# Fitting a nanobody to a helical face of an X8 domain

A protein surface that mixes oily side chains with polar amides poses a double problem: a binder must cover the former while replacing the hydrogen bonds that the latter made with water. The target here, an X8 domain-containing protein from flowering plants (Mesangiospermae), presented such a surface, built largely from helices. All structures and effects on binding were computed, not measured.

Target sequence: MCKHLSFFLLLFSFISGGTLMKINGQKTWCIAKPSSDQATLLTNINYACSKVDCQIIQKGCPCFNPDNLINHASIAMNLYYQSMGRNVWNCDFKGSGLIVITDPSYGNCLYV

Starting nanobody: QVQLQESGGGLVQAGGSLRLSCTTSGFTPRAYVSSWFRQAPGEEREFVGAILSITGHTDYADSVKGRFTISRDNAKNTFYLQMNSLKTEDTAVYYCAKATGPDFITSPKAYDYWGQGTQVTVSS

Co-folded model of the target and the binder:
Amino acid sequence: MCKHLSFFLLLFSFISGGTLMKINGQKTWCIAKPSSDQATLLTNINYACSKVDCQIIQKGCPCFNPDNLINHASIAMNLYYQSMGRNVWNCDFKGSGLIVITDPSYGNCLYV
Amino acid sequence: QVQLQESGGGLVQAGGSLRLSCTTSGFTPRAYVSSWFRQAPGEEREFVGAILSITGHTDYADSVKGRFTISRDNAKNTFYLQMNSLKTEDTAVYYCAKATGPDFITSPKAYDYWGQGTQVTVSS
């Protein structure tokens, strides 16, 4: 599953090649607050992944490891946040979201 | 039409084990939570536990932690509740449910789809 995802991403990049990447102000990401409880993190993953494709956090995919709940919730919440245009309210998640200005990517897990 | 059907309920002695199944048809969302709730006579419907479709992470009510386990078999569109070390207070109608909405997963209001329920009776 995830070993084929790169193919689609490359195709979309080539198709949209030549589109000027607009350089805006400070890019931001949405992650889960460290204090979030388990039920909140599960709720956030379920909500975000009902709106966007969360395959990247499934087993065998780049953002599955480390296999812990707060890591998976952060990636799911950010996918949603970016898909909605990075509006502040799209990172609220009933008070459990945290907007950060440093790229939280790690290893092979690239935050969009 | 989405349908959820519980099976596996029955009478069991305290200290025993029972496995419930919930088979789903007509459900197509990629991301969802699957949960078990229970309701004893005269009481509110109580959260038992949940499993996320995407990652398989689980959560359980404190009253059942360490005794109950949720698992799933996606090829059969079925998820399970394994109940071990049963107590008389576990006697209830058990419901399976599924949700894709934003509401808190321990709240019955979060769940769009429900089974009809299966009776579990734990005798002393």

Numbering runs sequentially along each chain, without an antibody scheme. Initially, the binder's first recognition loop, CDR1, lay against target N46 and C49. CDR2 covered target Q38, L42, I45 and I57 and the patch around H72, while CDR3 followed the target helix from A39 to Y47. Each variant was made from, and compared with, the best design so far, called the incumbent.

## 1. Position 57

Changing H to L at position 57 in CDR2 was predicted to be very harmful, and the starting design stayed. The histidine had rested against target N68, L69 and H72 and hydrogen-bonded to H72. Leucine cannot make that bond, a plausible cause, although the variant could not be placed reliably on the target.

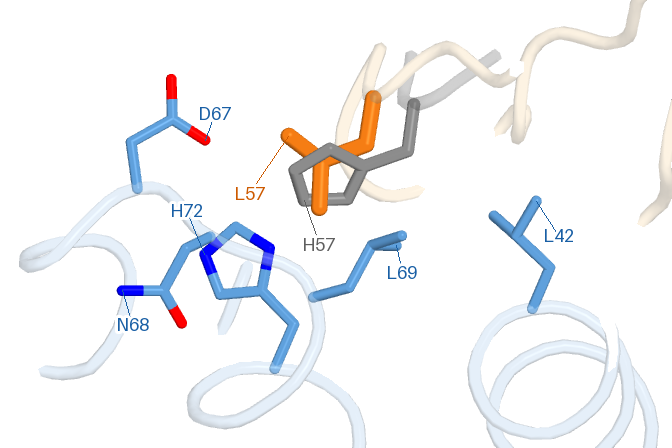
H to L at position 57, with the old side chain gray, the new one orange, and target L42, D67, N68, L69 and H72 blue. Each close-up shows one of several predicted models, with close polar atoms joined by dashes; some don't hold up in repeat predictions, and the text doesn't count them.

## 2. Position 102

In CDR3, P to N at position 102 was predicted to be harmless but no improvement, so it was not kept. Asparagine preserved proline's packing against target Y47 and added a backbone hydrogen bond to target K94, while binder R30 reached target V52. The added contacts brought no evident benefit.

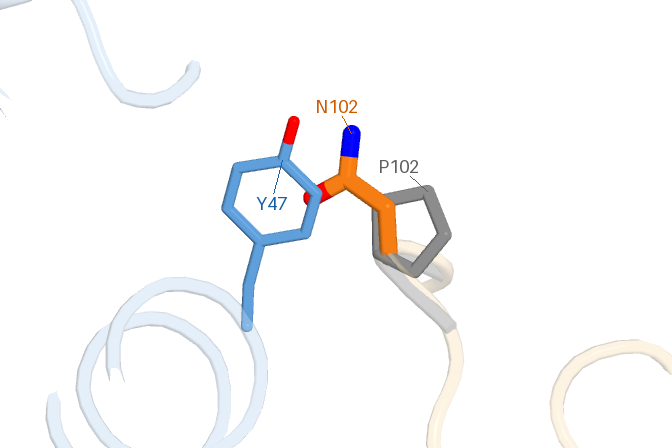
P to N at position 102, beside target Y47.

## 3. Positions 33 and 103

This variant combined V to S at position 33 with D to W at position 103; it was predicted to be harmful and was dropped. Binder V33 had met target N46 through packing and a backbone hydrogen bond, whereas binder D103 only grazed target T43 and K94. No dependable model of the complex emerged, and neither change could be blamed individually.

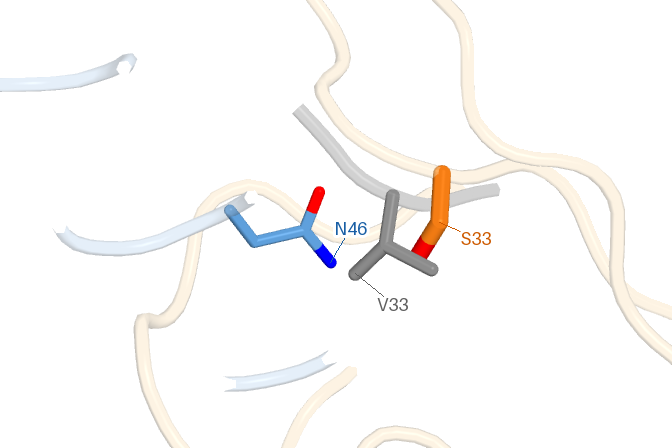
V to S at position 33, beside target N46.

## 4. Position 99

A to H at position 99 in CDR3 was predicted to be helpful and gave a new incumbent. Alanine had scarcely reached target N46, but histidine made a backbone hydrogen bond to it. Binder L52 also gained packing there, and binder R30 engaged target V52 and the backbone of target K51. The larger residue may have helped by adjusting how the loops sat.

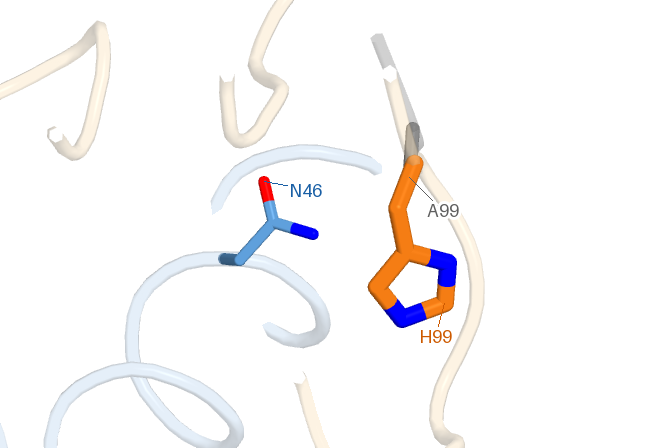
A to H at position 99, with target N46.

## 5. Position 33

Trimming V to A at position 33 in CDR1 was predicted to be helpful and was carried forward. In the incumbent, valine only packed against target N46; alanine did so too and restored the backbone hydrogen bond. A smaller side chain may have eased the backbone's approach. However, binder R30, A31 and I105 lost contacts with target K51, C49 and A39, respectively.

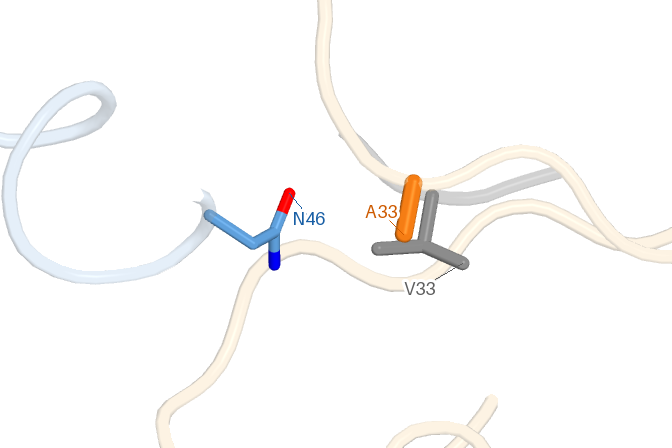
V to A at position 33, next to target N46.

## 6. Positions 30 and 101

Together, R to W at position 30 and G to D at position 101 were predicted to be very harmful, and both were discarded. Binder R30 had hydrogen-bonded to the backbone of target V52, and binder G101 had brushed target N46 and Y47. Losing either arginine's polar reach or glycine's flexibility could have mattered, but the variant's placement was too uncertain to tell.

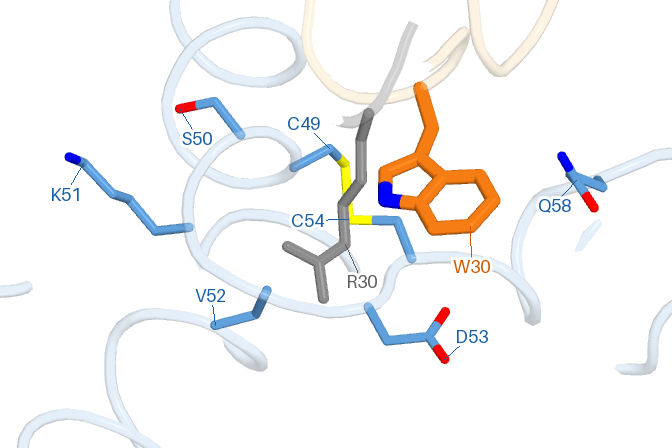
R to W at position 30, overlaid on the earlier design's pose near target C49 through C54 and Q58.

## 7. Position 56

The prediction for G to D at position 56 in CDR2 was that it would be helpful, and this variant became the incumbent. Neither residue touched the target consistently. Binder R30 lost its hydrogen bond to target V52, and binder T55 its packing against target H72. The contacts did not explain the gain.

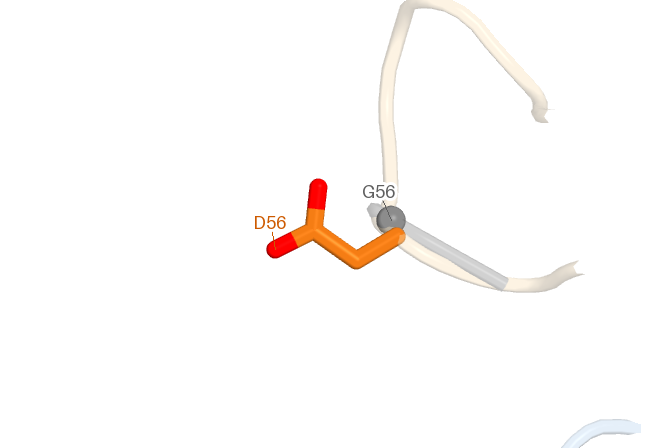
G to D at position 56, with no target residue near enough to draw.

## 8. Position 33

Reverting A to V at position 33 was predicted to be harmless, with no gain, so alanine stayed. The backbone hydrogen bond to target N46 disappeared while packing remained. Binder I105 regained target A39, and binder D59 left target L42. Alanine's earlier advantage therefore seemed to depend on the surrounding sequence, or to be less secure than it first looked.

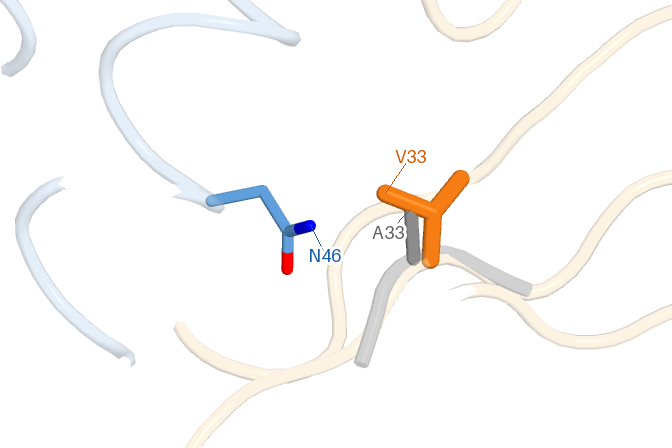
A to V at position 33, beside target N46.

## 9. Position 102

P to K at position 102 was predicted to be harmful, leaving the incumbent in place. Lysine still lay against target Y47, but binder I54 lost its packing on target C49. Since asparagine had been tolerated, lysine's charge or length seemed a likelier cause than the loss of proline's rigidity.

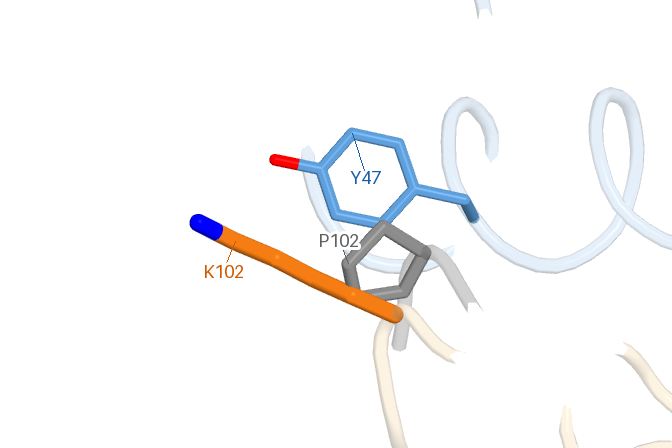
P to K at position 102, with target Y47.

## 10. Position 30

Changing R to F at position 30 in CDR1 was predicted to be very harmful and was rejected. Arginine had rested on target S50 in this incumbent, and the variant had no trustworthy bound arrangement. Phenylalanine's side chain cannot donate hydrogen bonds, so it may have suited this polar edge of the site poorly.

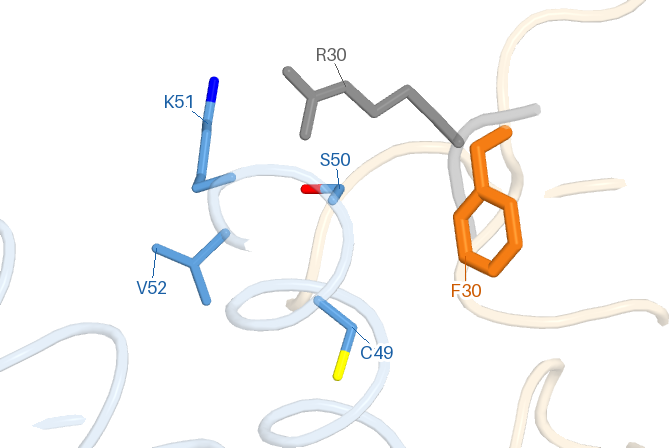
R to F at position 30, overlaid on the earlier design's pose beside target C49, S50, K51 and V52.

## 11. Position 57

H to S at position 57 was predicted to be harmful, and histidine was retained. Serine only skimmed target L42, L69 and H72, giving up histidine's packing and its hydrogen bond to H72. New contacts from binder T55 to target H72 and binder H99 to target N46 did not compensate. Polarity without reach was apparently insufficient.

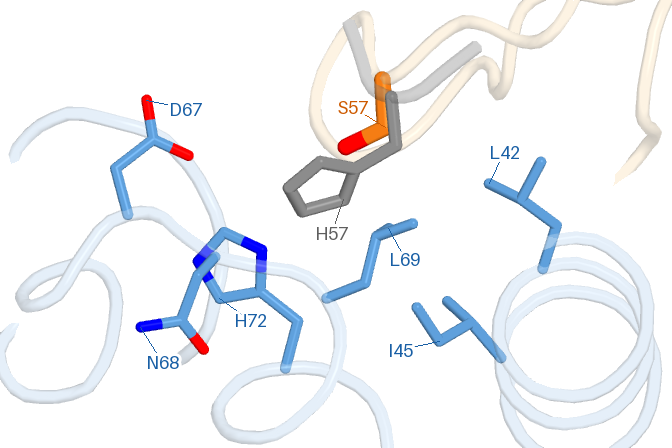
H to S at position 57, among target L42, I45, D67, N68, L69 and H72.

## 12. Position 102

The variant carrying P to E at position 102 was set aside, as the change was predicted to be harmful. Glutamate kept no stable target contact where proline had packed against target Y47. Binder H99 also exchanged its backbone hydrogen bond to target N46 for a side-chain one. Both charges had now fared poorly, suggesting that a neutral residue better suited the tyrosine's aromatic surface.

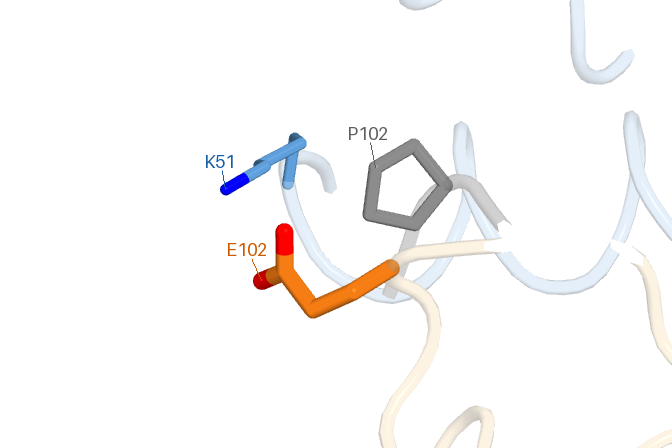
P to E at position 102 near target K51, with the old binder overlaid on the new pose.

## 13. Positions 57 and 102

Pairing H to Y at position 57 with P to Y at position 102 was predicted to be very harmful, and neither was kept. Binder Y57 retained histidine's partners, added packing on target L42 and I45, and hydrogen-bonded to the backbones of target N68 and L69. Binder Y102 spread across target T43, Y47, F93 and K94, with hydrogen bonds to target N44 and F93. Binder D103 even formed a salt bridge with target K94, although binder F104 lost its packing there.

This richer interface did not explain the result. Strain or the cost of burying polar groups may have contributed, from either tyrosine or both.

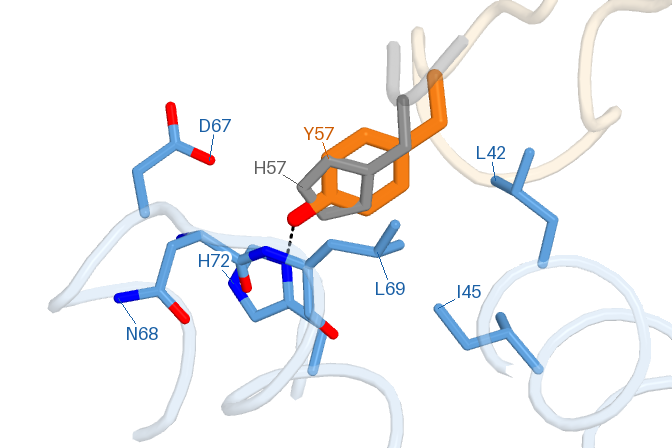
H to Y at position 57, among target L42, I45, D67, N68, L69 and H72.

## 14. Positions 104 and 108

In CDR3, F to V at position 104 and P to L at position 108 were jointly predicted to be helpful, and both entered the incumbent. Phenylalanine had packed against target T40, T43 and K94, whereas valine only brushed target A39 and T43. Binder position 108 had no lasting target contact before or after. Binder R30 gained packing on target C49 and a hydrogen bond to the backbone of target V52, while binder I54 lost target C54. The nanobody may have settled differently, but neither change could be credited alone.

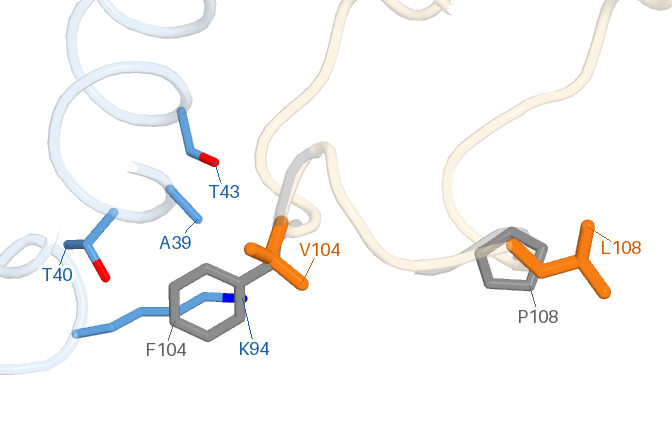
F to V at position 104 and P to L at position 108, with target A39, T40, T43 and K94.

## 15. Position 54

I to L at position 54 in CDR2 was predicted to be very harmful, so isoleucine remained. It had packed against target I45 and C49, while leucine met target C49 and Q58. Binder A31, L52 and I105 also lost packing on target S50, N46 and T43, respectively. Merely moving a side-chain branch appeared to disturb the fit of all three loops.

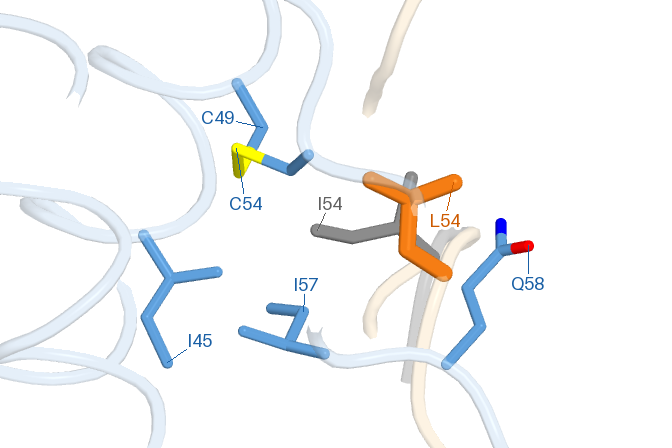
I to L at position 54, among target I45, C49, C54, I57 and Q58.

## 16. Position 101

Changing G to E at position 101 in CDR3 was predicted to be very harmful, and the incumbent stood. Glycine had lightly touched target N46 and Y47; glutamate found no steady partner. Binder R30 lost contacts with target C49, S50 and V52, although binder I54 gained target Q58 and binder H99 engaged target N46 more fully. Added bulk, charge or reduced backbone freedom may have shifted the binder.

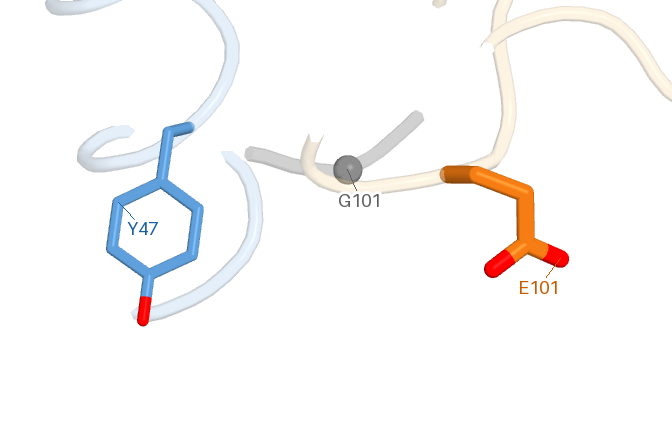
G to E at position 101, beside target Y47.

## The resulting design and what the target favored

The best design was variant 14, predicted to bind far better than the start, with a confidently modelled interface. It carried V to A at position 33, G to D at position 56, A to H at position 99, F to V at position 104 and P to L at position 108.

Final sequence: QVQLQESGGGLVQAGGSLRLSCTTSGFTPRAYASSWFRQAPGEEREFVGAILSITDHTDYADSVKGRFTISRDNAKNTFYLQMNSLKTEDTAVYYCAKHTGPDVITSLKAYDYWGQGTQVTVSS

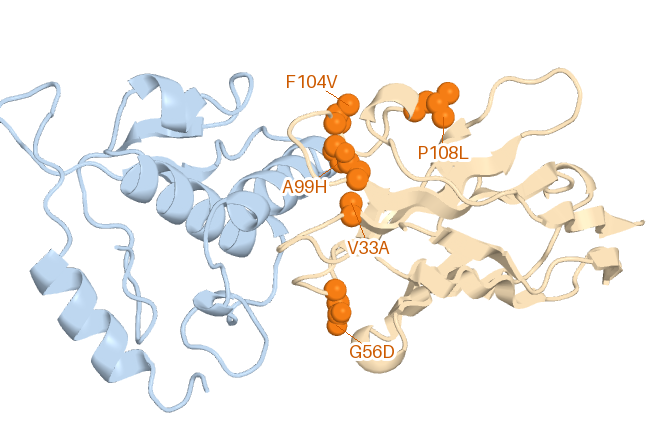
The whole final complex, with the target pale blue, the binder pale orange and side chains differing from the start as orange spheres.

The predictions favored a hydrophobic core, with binder L52, I54 and I105 covering target L42, T43, I45 and C49. Backbone hydrogen bonds served the nearby polar groups: binder Y32, A33 and H99 met target N46, binder T58 met target Q38, and binder I105 met target T43.

Among binder side chains, the predictions favored arginine at 30 beside target C49 through V52, isoleucine's particular shape at 54, and histidine at 57 for both packing and hydrogen bonding to target H72. They also preferred histidine over alanine at 99, glycine at 101, and a compact, neutral residue at 102. Alanine or valine served at 33. Aspartate at 56 and the pairing of V104 with L108 were favored despite little direct contact.

The choices predicted to be worth avoiding were phenylalanine at 30, leucine at 54, leucine or serine at 57, glutamate at 101, either charge at 102, and tyrosines together at 57 and 102, however extensive their contacts looked.